Client: The target is a glyoxalase-like domain-containing protein: MSTSHPVHALTVIYARDIERVAEFYRNTLSLVLVEQDDAFVVVGNPHYEIAVVRMASDRAPSPAPGPLHVRTATPIKCSFLVESLEHARSAAESSGGAFKPLASAWRWRDQLHLDGHDPEGNVVQVRVIAT

The starting antibody Fv is: VH: QVQLQQSGPGLVKPSQTLSLTCTVAGGSVSASYTRWSWIRQPAGKGLEWIGRIDDRRKTYYNPSLKSRVTISVDTSKNQFSLRLSSVTAEDTAVYYCARKGREGSSFRRRMDVWGKGTTVTVSS VL: AIRMTQSPSSLSASVGDRVTITCQASQDGISSWNWYQQKPGKAPKLLIYVQFYLHTGVPSRFSGSGFGTDFTFTISSLQPEDIATYYCQQESYRTYTFGQGTKLEIK

This is the structural model for those sequences.
Amino acid sequence: MSTSHPVHALTVIYARDIERVAEFYRNTLSLVLVEQDDAFVVVGNPHYEIAVVRMASDRAPSPAPGPLHVRTATPIKCSFLVESLEHARSAAESSGGAFKPLASAWRWRDQLHLDGHDPEGNVVQVRVIAT
Amino acid sequence: QVQLQQSGPGLVKPSQTLSLTCTVAGGSVSASYTRWSWIRQPAGKGLEWIGRIDDRRKTYYNPSLKSRVTISVDTSKNQFSLRLSSVTAEDTAVYYCARKGREGSSFRRRMDVWGKGTTVTVSS
Amino acid sequence: AIRMTQSPSSLSASVGDRVTITCQASQDGISSWNWYQQKPGKAPKLLIYVQFYLHTGVPSRFSGSGFGTDFTFTISSLQPEDIATYYCQQESYRTYTFGQGTKLEIK
């Protein structure tokens, strides 16, 4: 029986370049623009929304040159059901992020899971129904 | 229930400035998280967005019209207005004002309230 | 500037028919898509916003779908009161662009 009070949730992601990070999630998760302002971009579909919010300037120093630092030490990883891991990998690479090779995908709860990161090094997981 | 009431002249001479006003009823022109737009439609043709102003007075204009357009707000009269300078016969159209705002608890803005339109003819 | 191609430009269908109208943008990007109905002498009325959501009071026979550059508007069972011109509109960060319209007539 469904609850009478469904949880209405979204993910908030802080970013230095809100358009670049929003494009990663839009392209990787096949989302659309819901709302945009100077300080934020919301992408989503009827099931979920991601709000990409600009970091305050005193908390977002210019990134150092060199390889992107992936924040694997964070205790939180968002996970999204997608239609294709191949598409998600291709979309991520074209949008400044990356997912691990398909051979590293693992099965859990009848879904294949694959980890990656967005253009600013935030960890993210995509998964597909396995059959 | 927000309504938009349009006013302004229906006839303007070439080279003059077209000036139209849209009065907000049942709400505030300063309502947070709200955008106010002007759109026009020449007879028998499609819709063309002219520009917008938001609740913090930021403006964005159609690049093809930007050099001739000013959109402003008068909070004391609860109005927003369009000025289009140096008009020609090509500016003859029905002009609409519209609101992009929230409804109820939704966070999603939509362009749901439109004025009835003002027919403007540019002629000598 | 993004070019919008709305198809068809006009169409005739019978009451009860499924009607489909498409819009195509020249470039992919972060955008949302809205659909409007306009009857002669009247202002446009919003039907669908952010390609998925019906505006309040819009009958459920209207729907929208699509991603990327190709977007579809559907009337599942055409009614006599649906005679109108329909416009798609792409909304990006700073600009709004309308399609040229589709005039829908009933046979």

Consultant: Every structure and binding effect we discuss is inferred by computation, not measured.

Client: Numbering sequentially along each chain, what does VH R35P + VL D28I + VL G29F + VL S31R do?

Consultant: It is predicted to impair binding severely. At the start, VH Arg35 hydrogen-bonds to the backbone of target Gln36, VL Asp28 and Gly29 hold target Arg26 through a salt bridge and a backbone hydrogen bond, and VL Ser31 pairs backbones with target Leu33. The variant cannot be placed reliably. Losing polar partners and adding bulk may both matter, but no single substitution can be blamed.

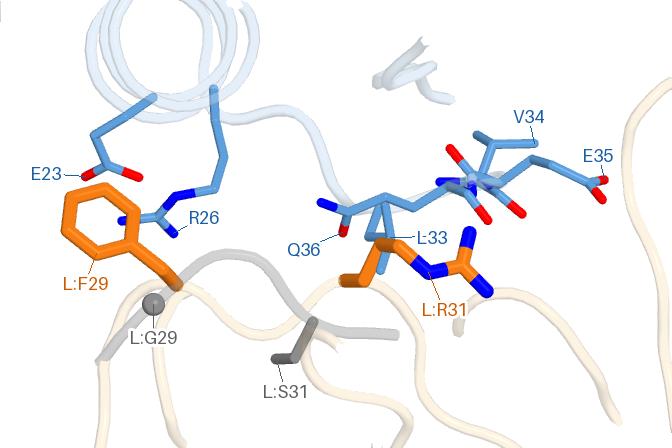
VL S31R and VL G29F are overlaid on the earlier pose near target Arg26 and Leu33, with old side chains gray, new ones orange and target residues blue. Throughout, dashed lines are the polar contacts of just the one model drawn; the text goes by what most predictions agree on, which may be fewer bonds.

Client: What about VH Y60F + VL G29V?

Consultant: This pair is predicted to improve binding and becomes the best design so far. VH position 60 gives up a faint contact with target Asp38, and VL Val29 only grazes target Arg26, where glycine made a hydrogen bond. The benefit may lie elsewhere: VL Arg94 gains a salt bridge to target Glu19, VL Ser32 bonds to the backbone of target Leu33, and VH Lys58 settles against target Asp38, although VH Tyr33 loses its hold on target Glu35 and Phe40.

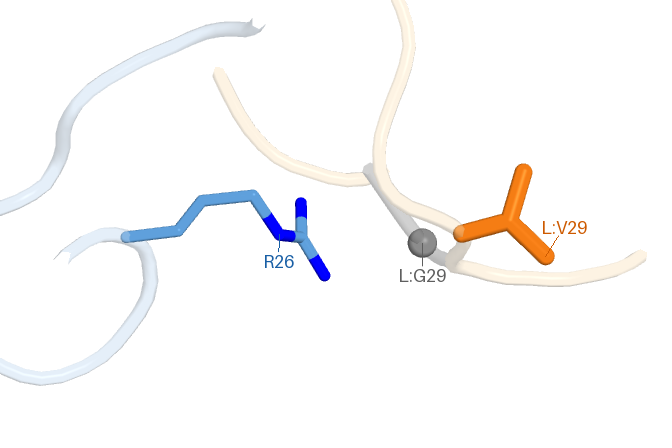
VL G29V is shown beside target Arg26.

Client: Building on that, how does VH F107Y + VL S92T fare?

Consultant: Predicted binding is essentially unchanged, so neither is kept. VH Phe107 only brushes target Glu35, whereas tyrosine lies against target Glu49 and hydrogen-bonds to it. VL position 92 skims target Leu33 either way. The new bond may simply repay the cost of taking polar groups out of water.

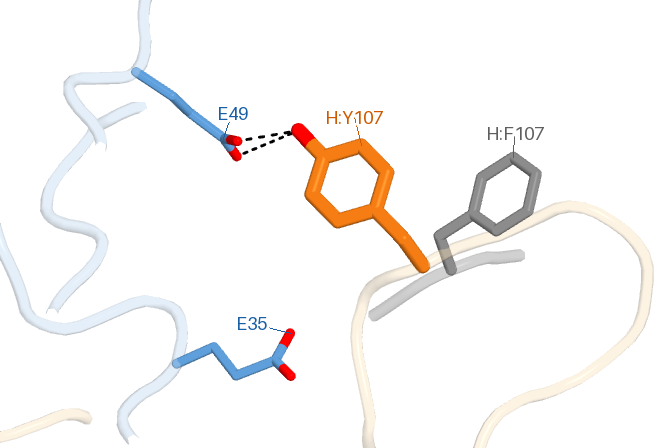
VH F107Y appears with target Glu35 and Glu49.

Client: And VH F107Y + VL Q51V?

Consultant: Binding is predicted to improve, and both carry forward. VH Tyr107 rests against target Glu49, now without the hydrogen bond. VL Val51 contacts target Val32 as glutamine did, and VL Ser32 gains packing against target Leu33. A compact nonpolar side chain plausibly suits target Val32 better than an amide, though neither substitution is tested alone.

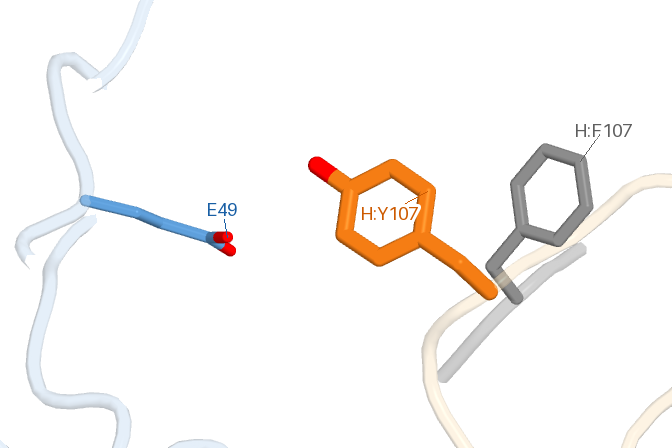
VH F107Y is drawn next to target Glu49.

Client: What happens with VH Y33G + VL I30L?

Consultant: They are predicted to impair binding and are dropped. VL Ile30 fits against Glu23 and Arg26 on the target's helix and Leu33 on its strand, while leucine keeps only Leu33. Isoleucine's branching may be what lets it span helix and strand. Glycine also removes the light contacts of VH Tyr33 with target Asp37 and Phe40, and a new salt bridge from VH Arg102 to target Glu35 does not compensate.

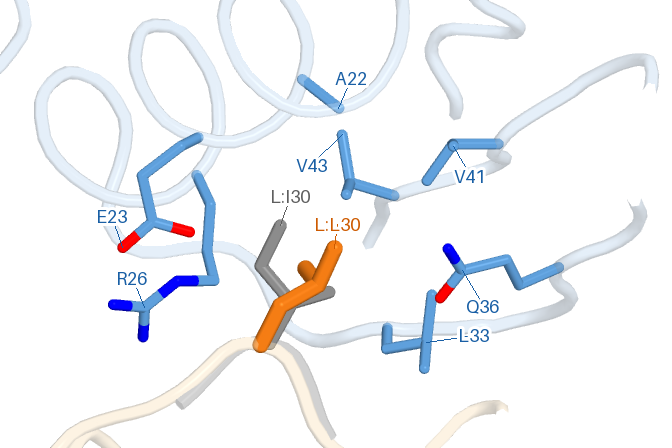
VL I30L is shown among target Ala22, Glu23, Arg26 and Leu33.

Client: How about VH S105D + VH Y107F + VL I30L + VL S92T?

Consultant: This design is predicted to impair binding greatly, and it has no dependable pose. It alters VL Ile30 at the target's helix and VH Tyr107 against target Glu49. The other positions have no lasting contact beforehand, although an aspartate at VH 105 could be unwelcome near such an acidic surface.

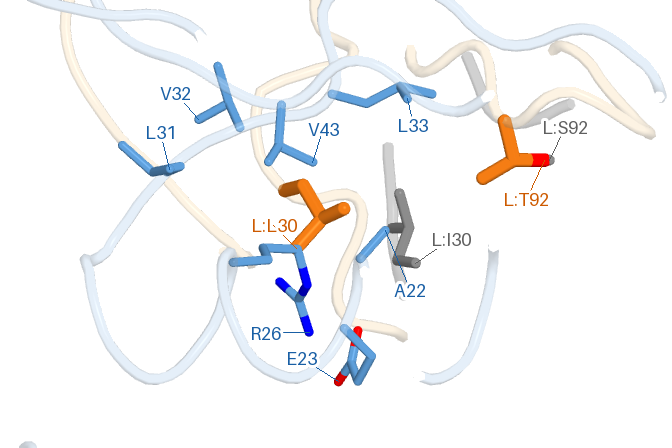
VL I30L and VL S92T are laid onto the earlier pose near target Glu23, Arg26 and Leu33.

Client: What comes of VH K58N + VH R108N + VL I30Y + VL S32R?

Consultant: Together they are predicted to impair binding sharply. The asparagines remove the charges behind the salt bridges from VH Lys58 to target Asp38 and from VH Arg108 to target Glu49. Tyrosine and arginine might also crowd target Leu33, where VL Ile30 and Ser32 sit. With no trustworthy structure for the variant, both explanations remain inferences.

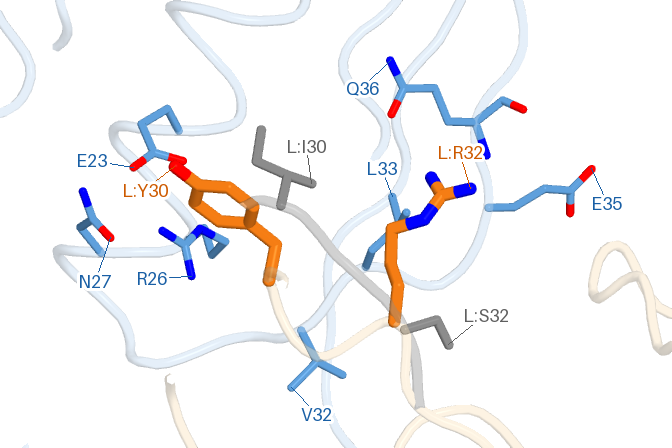
VL I30Y and VL S32R are superimposed on the earlier pose by target Arg26, Leu33 and Glu35.

Client: And VH G101A + VH R102Y + VL I30L + VL T95S?

Consultant: Here too, binding is predicted to be badly impaired. Of the replaced residues, only VL Ile30 has steady contacts, with target Glu23, Arg26 and Leu33. That makes the leucine a suspect, but the other substitutions could reshape CDR-H3 or CDR-L3, and the modelled complex is too uncertain to tell.

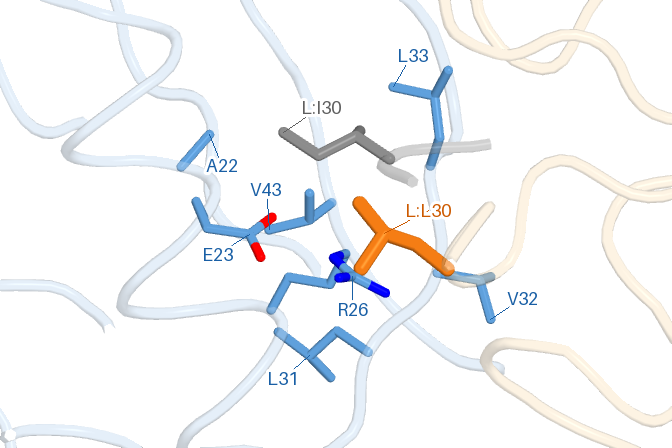
VL I30L is set on the earlier pose beside target Glu23, Arg26 and Leu33.

Client: What does VH Y33A + VL S31I + VL V50I + VL F52L give?

Consultant: It is predicted to impair binding heavily. VL Ile31 loses the backbone pairing that serine made with target Leu33, perhaps because its bulk shifts the loop. VL Leu52 keeps target Val32 and Pro46 but misses Asn45, which the ring reached. VL Ile50 still meets target Val34, while VH Ala33 has no stable contact. A regained salt bridge from VH Arg56 to target Asp37 is not enough.

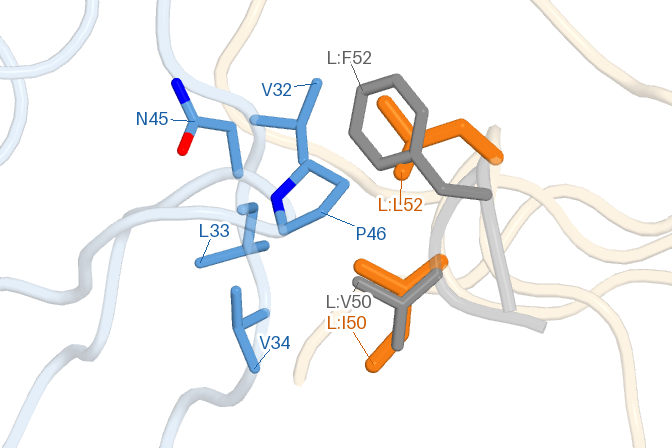
VL F52L and VL V50I appear with target Val32, Val34, Asn45 and Pro46.

Client: How does VL V51F + VL R94L compare?

Consultant: The pair is predicted to impair binding strongly, leaving no reliable placement. Leucine cannot reproduce the salt bridge from VL Arg94 to target Glu19, and phenylalanine may be too large where VL Val51 meets target Val32. Either could account for the result.

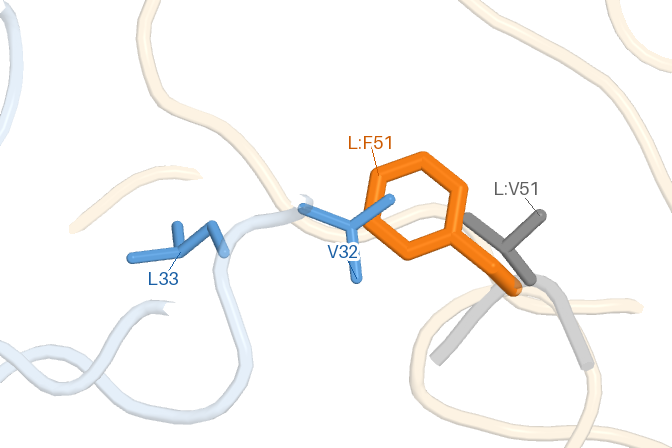
VL V51F is shown by target Val32 and Leu33.

Client: What about VH R35Y + VL I30L?

Consultant: Predicted binding is severely impaired. In the best design so far, VH Arg35 bonds to the backbone of target Gln36 and forms a salt bridge with target Asp37. Tyrosine lacks that charge, and leucine may again loosen the fit of VL position 30 against the target's helix. The variant's own contacts cannot be established.

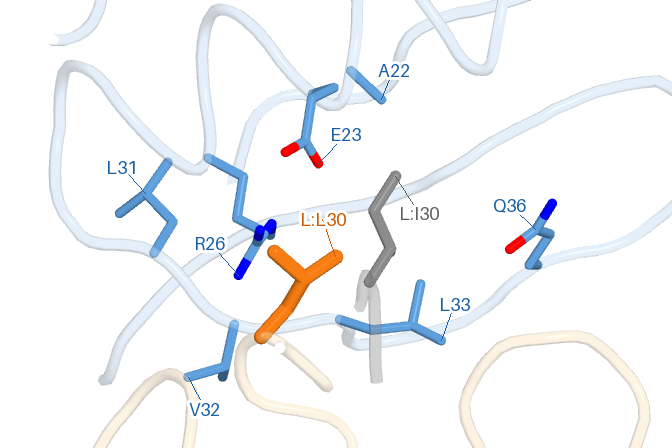
VL I30L is overlaid on the earlier pose among target Ala22, Arg26, Leu33 and Gln36.

Client: And VH G101A + VH E103D + VL D28N + VL S92T?

Consultant: This set is predicted to improve binding, and all four are kept. VL Asn28 trades aspartate's salt bridge with target Arg26 for side-chain and backbone hydrogen bonds, and the backbone of VL Val29 now bonds to that arginine too. VL Ile30 extends to target Glu19, and VL Tyr93 gains a hydrogen bond to target Asp37. VL Thr92 only grazes target Leu33, and neither VH position makes steady contact. A better-seated CDR-L1 is a plausible reason, but the credit belongs to the group.

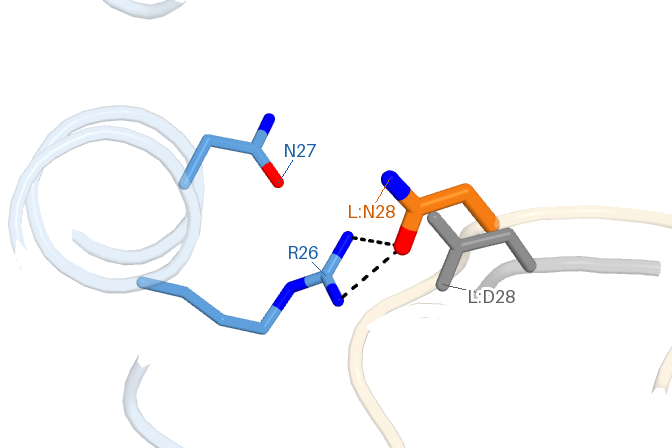
VL D28N is drawn with target Arg26 and Asn27.

Client: From there, what does VL S32D + VL Y93W do?

Consultant: It is predicted to impair binding greatly. VL Asp32 still touches target Leu33 but loses serine's hydrogen bond to its backbone, and it brings negative charge toward an acidic site. VL Trp93 stays against target Gln36 and Asp37, yet gives up tyrosine's hydrogen bonds to target Asp37 and Asp38, probably in part for lack of the hydroxyl. VL Ile30 also slips from target Glu19 and Glu23.

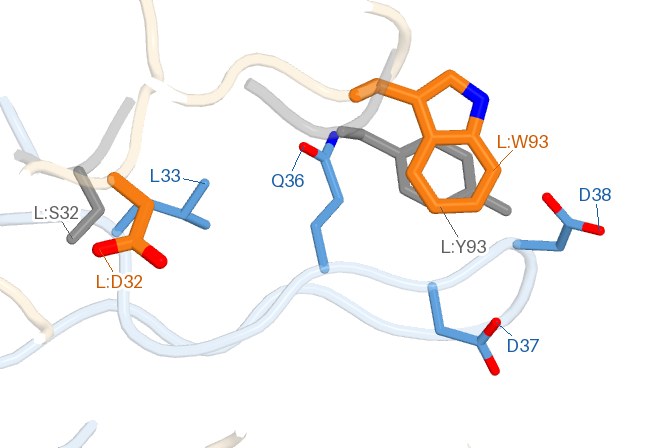
VL Y93W and VL S32D are shown with target Leu33, Gln36, Asp37 and Asp38.

Client: How does VH Y107H + VH R109W + VL S32D + VL F52L fare?

Consultant: Binding is predicted to be sharply impaired, with no credible pose. Tryptophan removes the charge that VH Arg109 pairs with target Glu35, a residue VH Tyr107 by now only brushes. The VL substitutions may repeat their earlier losses at target Leu33 and Asn45.

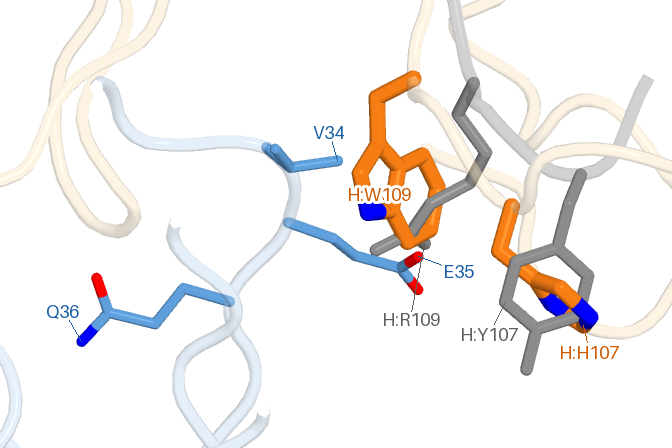
VH R109W and VH Y107H are laid onto the earlier pose near target Val34, Glu35 and Gln36.

Client: What happens with VL I30D + VL V51L?

Consultant: These are predicted to impair binding severely. VL Ile30 nestles among target Glu19, Ala22, Glu23, Arg26 and Leu33, so aspartate would likely sacrifice nonpolar packing and face repulsion from the glutamates. Leucine at VL 51 might also fit target Val32 differently, but the geometry is too uncertain to judge.

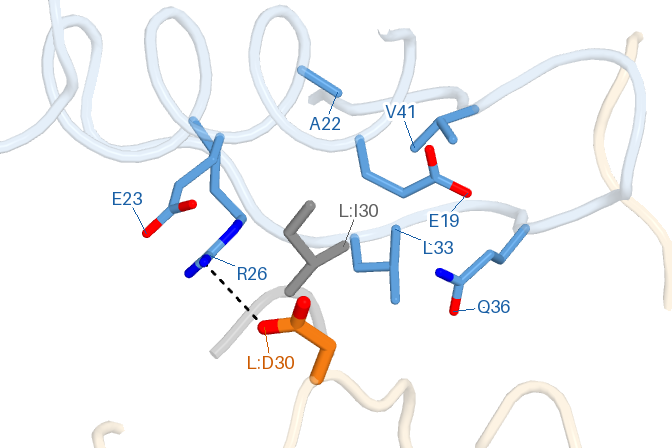
VL I30D appears among target Glu19, Ala22, Glu23, Arg26 and Leu33.

Client: And VH K58R + VH R108Q + VL S32A + VL F52V?

Consultant: The combination is predicted to impair binding heavily, and no convincing complex emerges. Glutamine cannot keep the salt bridge from VH Arg108 to target Glu49, alanine lacks the hydroxyl that VL Ser32 offers target Leu33, and valine would probably cover less of target Val32, Asn45 and Pro46 than VL Phe52. Arginine at VH 58 at least preserves the charge that pairs with target Asp38.

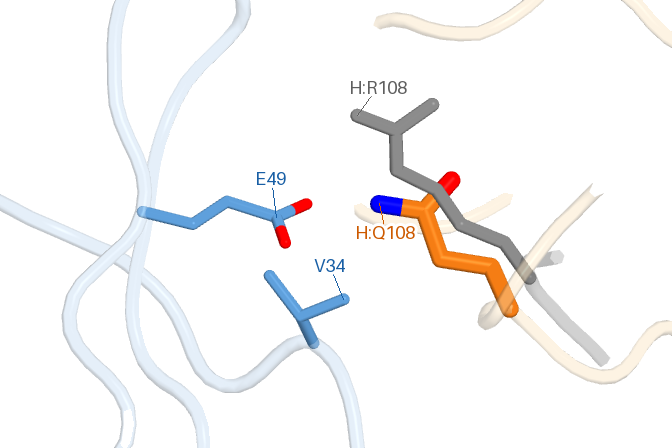
VH R108Q is superimposed on the earlier pose beside target Val34 and Glu49.

Client: Which design is best overall?

Consultant: The one carrying VH Y60F + VH G101A + VH E103D + VH F107Y + VL D28N + VL G29V + VL Q51V + VL S92T. It is predicted to bind far better than the start, with a confidently modelled interface: VH: QVQLQQSGPGLVKPSQTLSLTCTVAGGSVSASYTRWSWIRQPAGKGLEWIGRIDDRRKTFYNPSLKSRVTISVDTSKNQFSLRLSSVTAEDTAVYYCARKARDGSSYRRRMDVWGKGTTVTVSS VL: AIRMTQSPSSLSASVGDRVTITCQASQNVISSWNWYQQKPGKAPKLLIYVVFYLHTGVPSRFSGSGFGTDFTFTISSLQPEDIATYYCQQETYRTYTFGQGTKLEIK

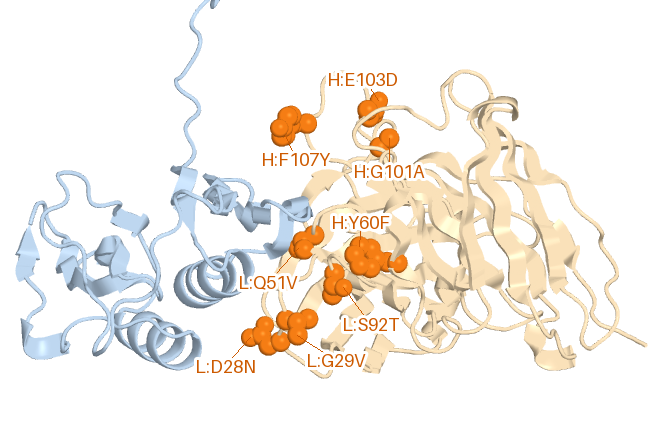
The whole final complex shows the target in pale blue and the binder in pale orange, with side chains that differ from the start as orange spheres.

Client: So what does this target want from a binder?

Consultant: The predictions favor positive side chains facing its acids: VH Lys58, VH Arg108, VH Arg109 and VL Arg94 against target Asp38, Glu49, Glu35 and Glu19, respectively. They favor closely fitted nonpolar residues, with VL Ile30 between the target's helix and Leu33, VL Val50 on target Val34, and VL Val51 and Phe52 around target Val32. Hydrogen bonds complete the interface, from VL Asn28 and Val29 to target Arg26, VL Ser31 and Ser32 to target Leu33, VH Arg35 to target Gln36, and VL Tyr93 to target Asp37 and Asp38.

They disfavor removing those positive charges, replacing VL Ile30 even with leucine, putting acids at VL 30 or 32, and enlarging VL Ser31, Ser32 or Val51. Because the substitutions come in groups, each of these preferences is an inference.